The target is the high-potential iron-sulfur protein from Gammaproteobacteria, and the binder is a minibinder of 63 residues.

Target sequence: MSSQHDHPRGAKSRRQFLKLASGIALIPLVNISSVSAEDKKLIPLMESDPQAQALKYVATQEKAQSMPGYKAGSKCDNCLHFVAGTNGCNIFPGRSVDPDGWCAVWAPKPS
Starting binder sequence, the first parent: MSEEEEEAMEVFEWIIEEVRKTGLKRVAIEALRAIITWYKQSPEGPRAYIKALRRALKKLERS

Every structure and every ranking here is computed; no one has measured binding, so each outcome is a prediction.

## I35L

The first mutant carries one edit in helix 2 of the binder, I35L. Both side chains are greasy and equal in size, differing only in shape. Does the swap matter?

Result: This mutant ranks worse in the predictions, and I35 stays. In the parent, I35 nestles against the target's I91 and V105. The mutant's pose is too uncertain to read contacts from, so the contacts don't explain the drop.

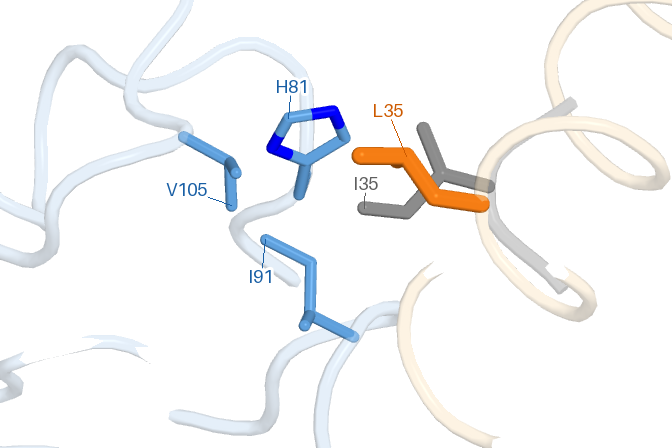
Close-up of I35L, with the old side chain in gray, the new one in orange and the target's H81, I91 and V105 in blue. Throughout, dashed lines are the polar contacts of just the one model drawn; a bond that most other predictions lack is treated as absent in the text.

## E7M + V27D

This mutant joins two edits: E7M in helix 1 trades a charge for a greasy chain, and V27D in helix 2 does the reverse. Is the pair an improvement?

Result: The pair is predicted to destabilize the complex, and the parent is unchanged. E7 has no steady contact with the target, whereas V27 rests on the target's Q51 and A54. An acid at 27 probably suits that partly greasy patch less well, but the new pose is unclear and neither edit is tested alone.

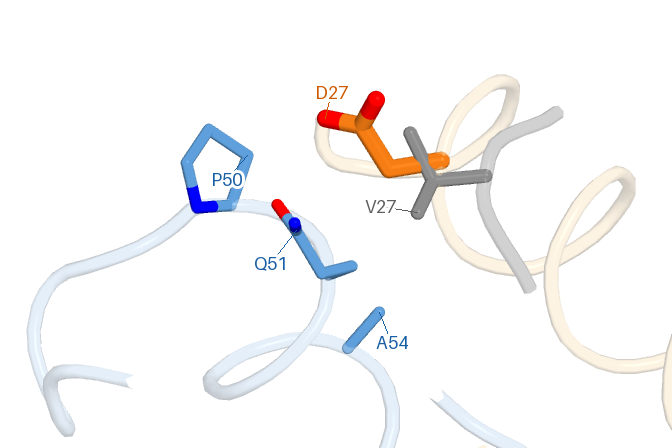
Close-up of V27D, with the target's P50, Q51 and A54.

## A34R

A34, in helix 2, is small. The edit A34R gives it a long, positively charged side chain. What does that do?

Result: The mutant is expected to be a much stronger binder, and R34 joins the parent. A34 had no steady contact with the target. R34 hydrogen-bonds to the target's Q51 and to the backbone of I91, and lies against P93. The likely reason is that its length and polarity reach partners that A34 could not, outweighing a lost contact between the binder's V11 and the target's G69.

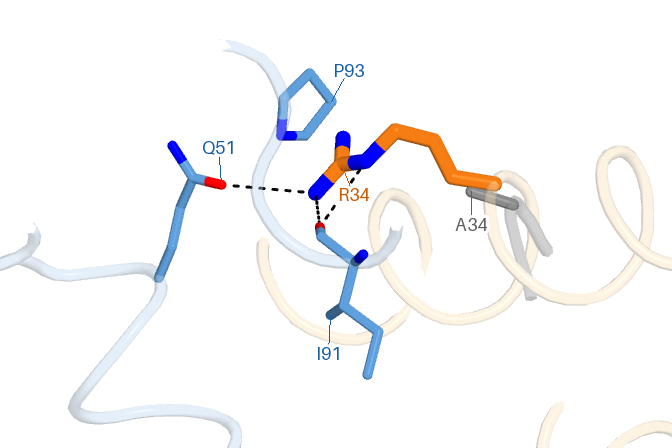
Close-up of A34R, with the target's Q51, I91 and P93.

## E7A + V11R

Two edits fall in helix 1: E7A removes a charge, and V11R adds one in place of a greasy side chain. Does the exchange pay?

Result: This mutant is predicted to bind more tightly, so A7 and R11 are both carried forward. E7 gives up a salt bridge with the target's K71, and A7 sits on G69 instead. V11 touched only A104; R11 touches G69, W102 and A104 and hydrogen-bonds to the backbone of G69, A104 and W106. Those polar contacts plausibly drive the gain, though the edits are not separated.

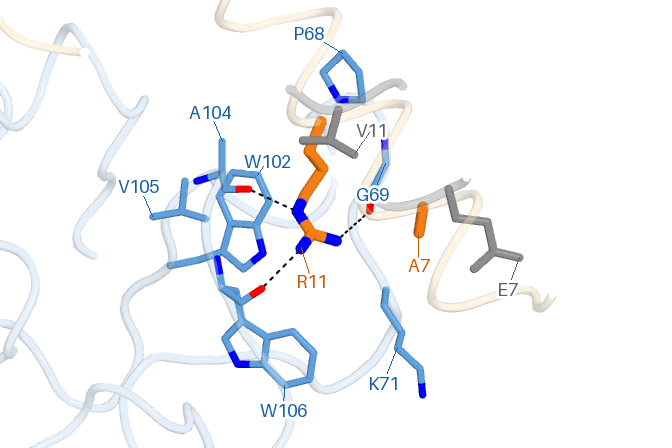
Close-up of V11R and E7A, with the target's P68, G69, K71, W102, A104, V105 and W106.

## A7L + F12K

Still in helix 1, A7L enlarges a small side chain, while F12K replaces an aromatic ring with a positive charge. How does the mutant fare?

Result: It is computed to be highly unfavorable, and A7 and F12 remain. In the parent, A7 lies on the target's G69 and F12 on V105. No dependable pose emerges for the mutant. Placing a charge where a ring met greasy V105 is a reasonable suspect, but the larger L7 could share the blame.

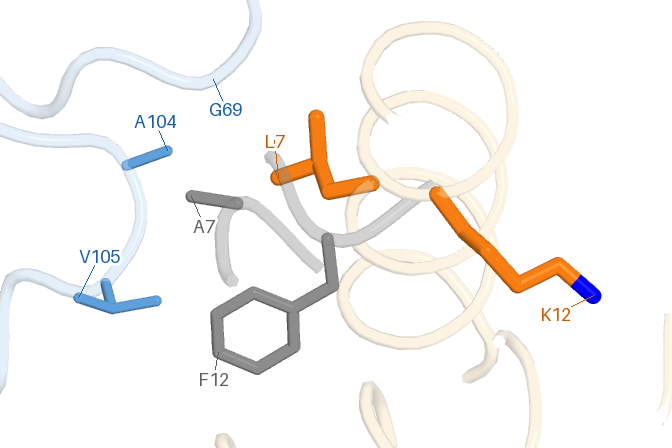
Close-up of A7L and F12K, the variant laid onto the earlier design's pose, with the target's G69, A104 and V105.

## M1S

The edit M1S lies in the loop at the start of the binder, swapping a greasy side chain for a small polar one. Would it register at all?

Result: The mutant ranks better in the predictions, and S1 enters the parent. Neither M1 nor S1 has a steady contact with the target, so the interface offers no explanation.

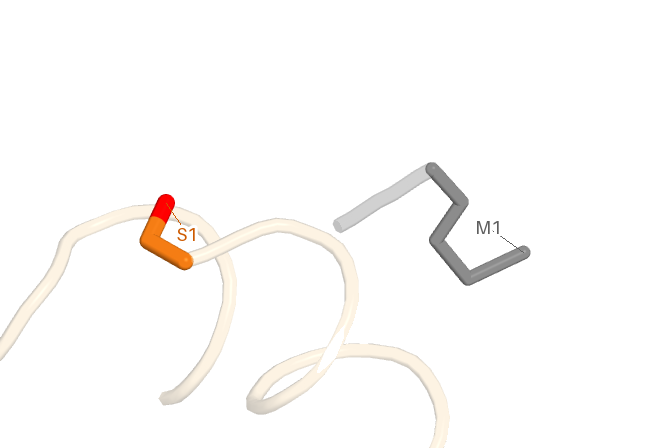
Close-up of M1S, the old binder laid onto the new pose, with no target residue near enough to be drawn.

## W14D + T22S

Both edits are in helix 1. W14D turns a large aromatic side chain into a small acid, and T22S trims a small polar one. Which way does the balance tip?

Result: Neither way: the mutant is predicted to bind about as tightly as the parent, which keeps W14 and T22. W14 covers the target's K56, M67, P68 and W102. D14 keeps K56 and P68 and adds a salt bridge with K56, so the new charge pairing may offset the lost surface. Position 22 has no steady contact either way.

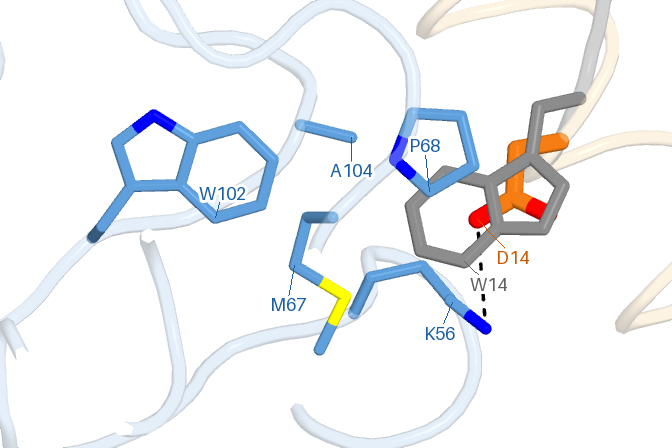
Close-up of W14D, with the target's K56, M67, P68, W102 and A104.

## V27F

At position 27 in helix 2, the edit V27F puts an aromatic ring in place of a smaller greasy side chain. Is bigger better here?

Result: Alone, this edit leaves predicted binding essentially level, and V27 stays. V27 meets the target's Q51 and A54; F27 meets P50 and Q51. Nearby, the binder's R34 gains contact with I91 but loses its hydrogen bond to Q51, so gains and losses may roughly cancel.

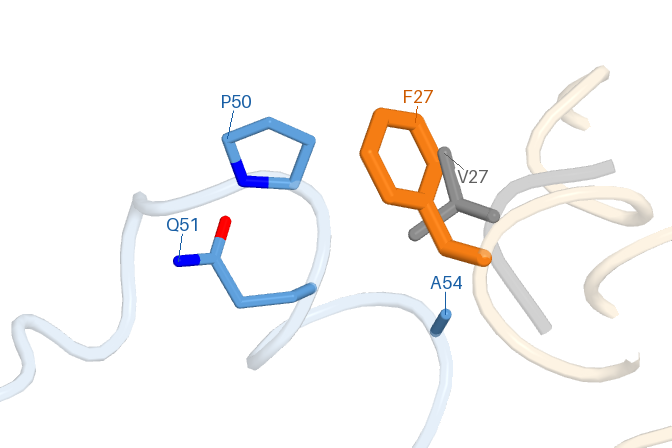
Close-up of V27F, with the target's P50, Q51 and A54.

## W14D + I35A

Here W14D returns, now beside I35A in helix 2, which cuts a greasy side chain short. Does the new company change the picture?

Result: The mutant is expected to be a weaker binder, and the parent keeps W14 and I35. D14 again pairs with the target's K56. I35 sits on I91 and V105, while A35 only grazes H81 and I91. Since W14D was roughly neutral beside T22S, the shrunken greasy contact at 35 is the likelier cost, though not a proven one.

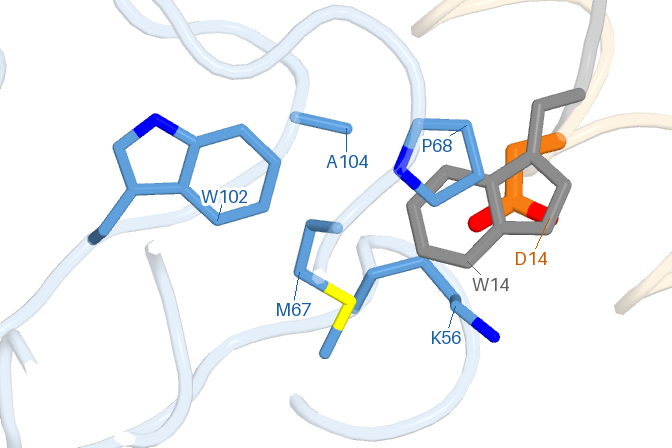
Close-up of W14D, with the target's K56, M67, P68, W102 and A104.

## R11T + L53F

R11T, in helix 1, replaces a long charged side chain with a short polar one. L53F, in helix 3, introduces a ring. Can one make up for the other?

Result: No; this mutant is predicted to bind much more weakly, and R11 and L53 stay. R11 hydrogen-bonds to the target's backbone at G69, A104 and W106. T11 has none of those bonds and touches only G69 and A104, probably because it is too short. F53 does gain contact with V105, but that does not rescue the pair.

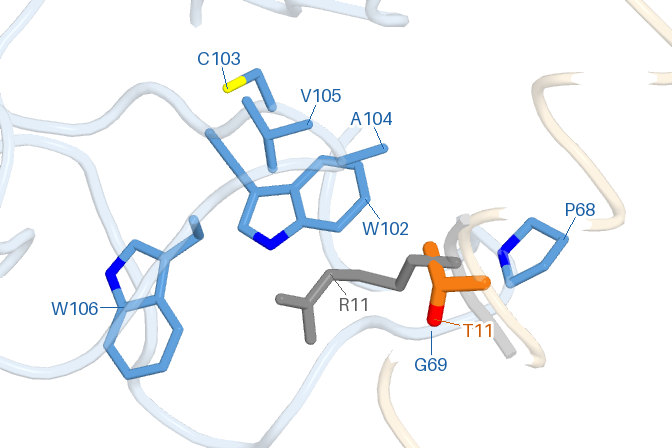
Close-up of R11T, with the target's P68, G69, W102, C103, A104, V105 and W106.

## Y39R + Y49F

Two tyrosines change: Y39R in helix 2 brings a charge, and Y49F in helix 3 removes only a hydroxyl. Are those hydroxyls needed?

Result: The mutant ranks worse in the predictions, and both tyrosines stay. Y39 touches the target's L80 and H81 and hydrogen-bonds to H81; R39 keeps only L80. Y49 hydrogen-bonds to the backbone of V105, a bond that F49, lacking the hydroxyl, cannot make. The lost polar contacts fit the drop, but the two positions can't be ranked against each other.

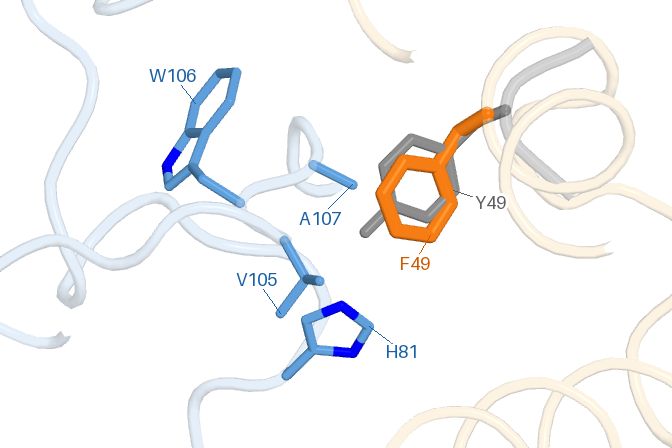
Close-up of Y49F, with the target's H81, V105, W106 and A107.

## E4Y + E44W

Two acids become aromatic: E4Y in helix 1 and E44W in a loop. Do rings serve better than charges?

Result: The pair is computed to be unfavorable, so E4 and E44 stay. E4 forms a salt bridge with the target's K71; Y4 rests on K71 and W106 instead. W44 gains firmer contact with P110, which E44 only brushes. Added contact does not bring a better ranking, and losing the charge pairing at 4 may contribute.

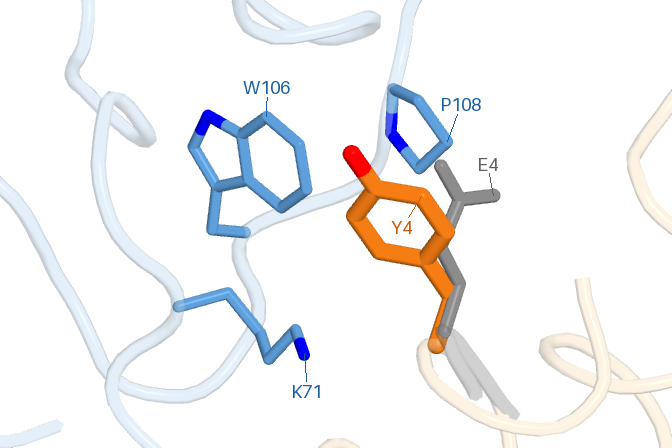
Close-up of E4Y, with the target's K71, W106 and P108.

## V19F

V19 lies in helix 1. The edit V19F enlarges it while keeping it greasy. Is there room?

Result: This mutant is predicted to destabilize the complex strongly, and V19 stays. Both V19 and F19 touch the target's A54, so the local contact looks unchanged. The ring may simply be too bulky here. E4 and E10 of the binder also lose contacts, with K71 and with P68 and G69 respectively.

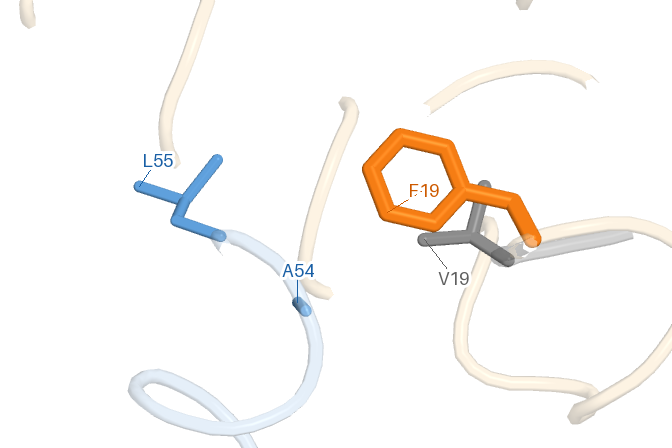
Close-up of V19F, with the target's A54 and L55.

## E10A + E18R

Two acids in helix 1 are edited: E10A removes a charge and E18R reverses one. What follows?

Result: The mutant is expected to be a far weaker binder, and both acids are kept. E18 forms a salt bridge with the target's K56; R18 sets a like charge close to it, a likely source of repulsion. E10 touches P68 and G69, and A10 has no steady contact, so its share remains open.

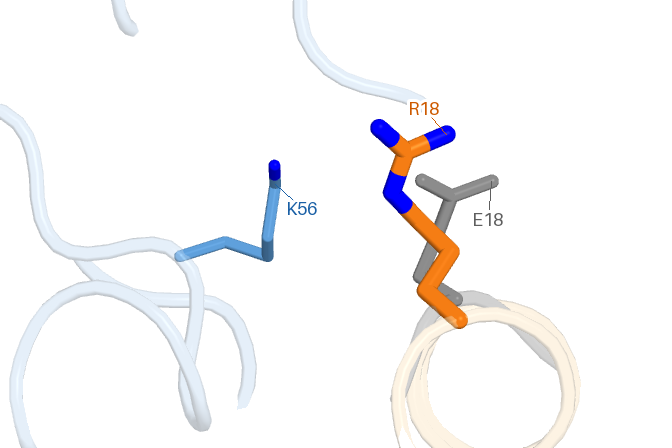
Close-up of E18R, with the target's K56.

## L24F

L24 opens helix 2. The edit L24F swaps one greasy side chain for a larger, aromatic one. Does the ring help?

Result: It ranks worse in the predictions, and L24 stays. L24 touches the target's Q53 and A54, and F24 touches both plus P50. The contacts alone would not foretell a loss; the ring's extra size may fit poorly.

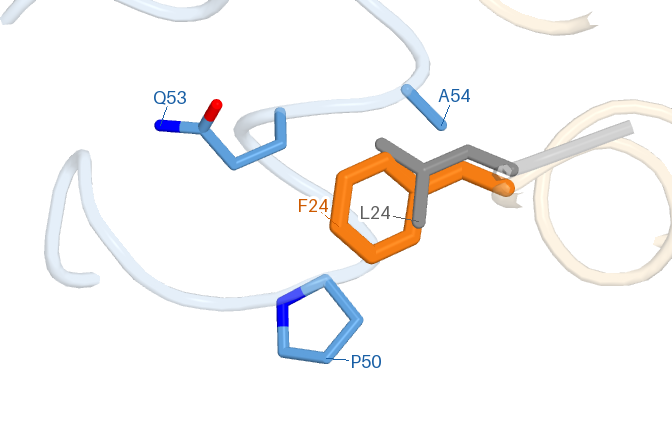
Close-up of L24F, with the target's P50, Q53 and A54.

## R11M + Y39W

R11M, in helix 1, keeps a long side chain but drops its charge. Y39W, in helix 2, exchanges one aromatic for a larger one. Is length enough at 11?

Result: Apparently not: the mutant is predicted to bind much more weakly, and R11 and Y39 stay. M11 cannot supply R11's hydrogen bonds to the target's backbone, and W39 lacks the hydroxyl of Y39, which bonds to H81. The new pose is too unsure to show more or to divide the blame.

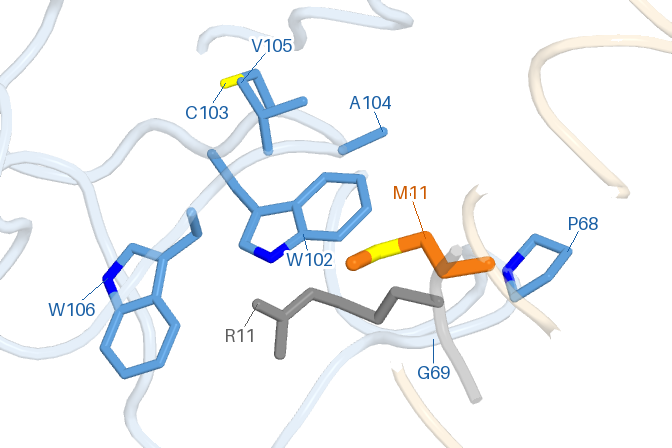
Close-up of R11M, with the target's P68, G69, W102, C103, A104, V105 and W106.

## V27F + W38L

V27F comes back, joined in helix 2 by W38L, which replaces a large ring with a smaller greasy side chain. Does the partner make a difference?

Result: This mutant is predicted to bind more tightly than the parent, and F27 and L38 are adopted. F27 again meets the target's P50 and Q51. W38 touched L80, H81 and N90, while L38 keeps only N90. Yet the binder's I35 gains H81, and Y49 gains a hydrogen bond to it. V27F alone was level, so W38L, or the combination, seems to matter; W38L is never tried alone.

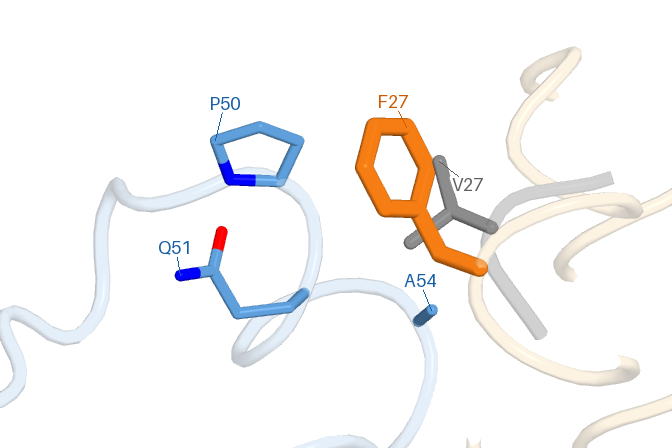
Close-up of V27F, with the target's P50, Q51 and A54.

## The best design

The best design is this last mutant, carrying M1S, E7A, V11R, V27F, A34R and W38L. It is predicted to bind far more tightly than the starting design.

Final binder sequence: SSEEEEAAMERFEWIIEEVRKTGLKRFAIEALRRIITLYKQSPEGPRAYIKALRRALKKLERS

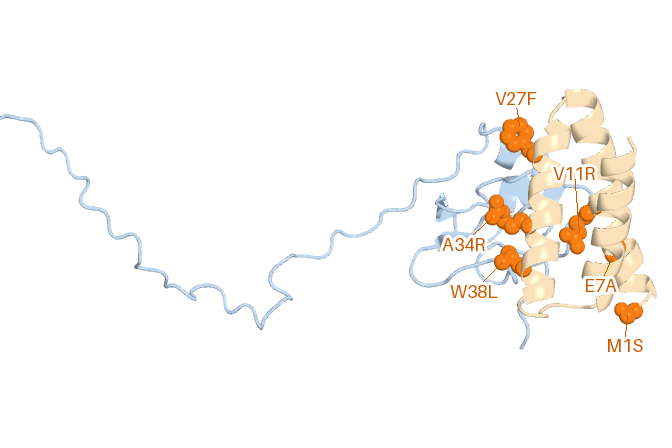
The whole final complex, target in pale blue and binder in pale orange, with the side chains that differ from the start as orange spheres.

## What this target wants from a binder

The predictions favor a greasy core with polar contacts around it. In the binder's helix 1, position 11 appears to want R, which reaches the target's backbone near A104 and W106; T and M both fared much worse, though each came with another edit. F12 faces V105, where a ring looks safer than a charge. E18 suits K56, and a positive charge there is best avoided. W14 is less demanding, since D was roughly neutral in one pairing.

In helix 2, R34 has the clearest support: it was a large gain as a single edit. I35 should stay, as L alone ranked worse and A did so in a pair. At 27, F is favored alongside L38 but not by itself, and D is doubtful.

Extra bulk is not a general remedy. V19 and L24 both lost ground when changed to F, even with their contacts kept. Y39 and Y49 appear to earn their places through hydroxyls as well as rings, although their edits were never separated. Lastly, the gain from S1 has no visible cause at the interface, so it teaches little about this surface.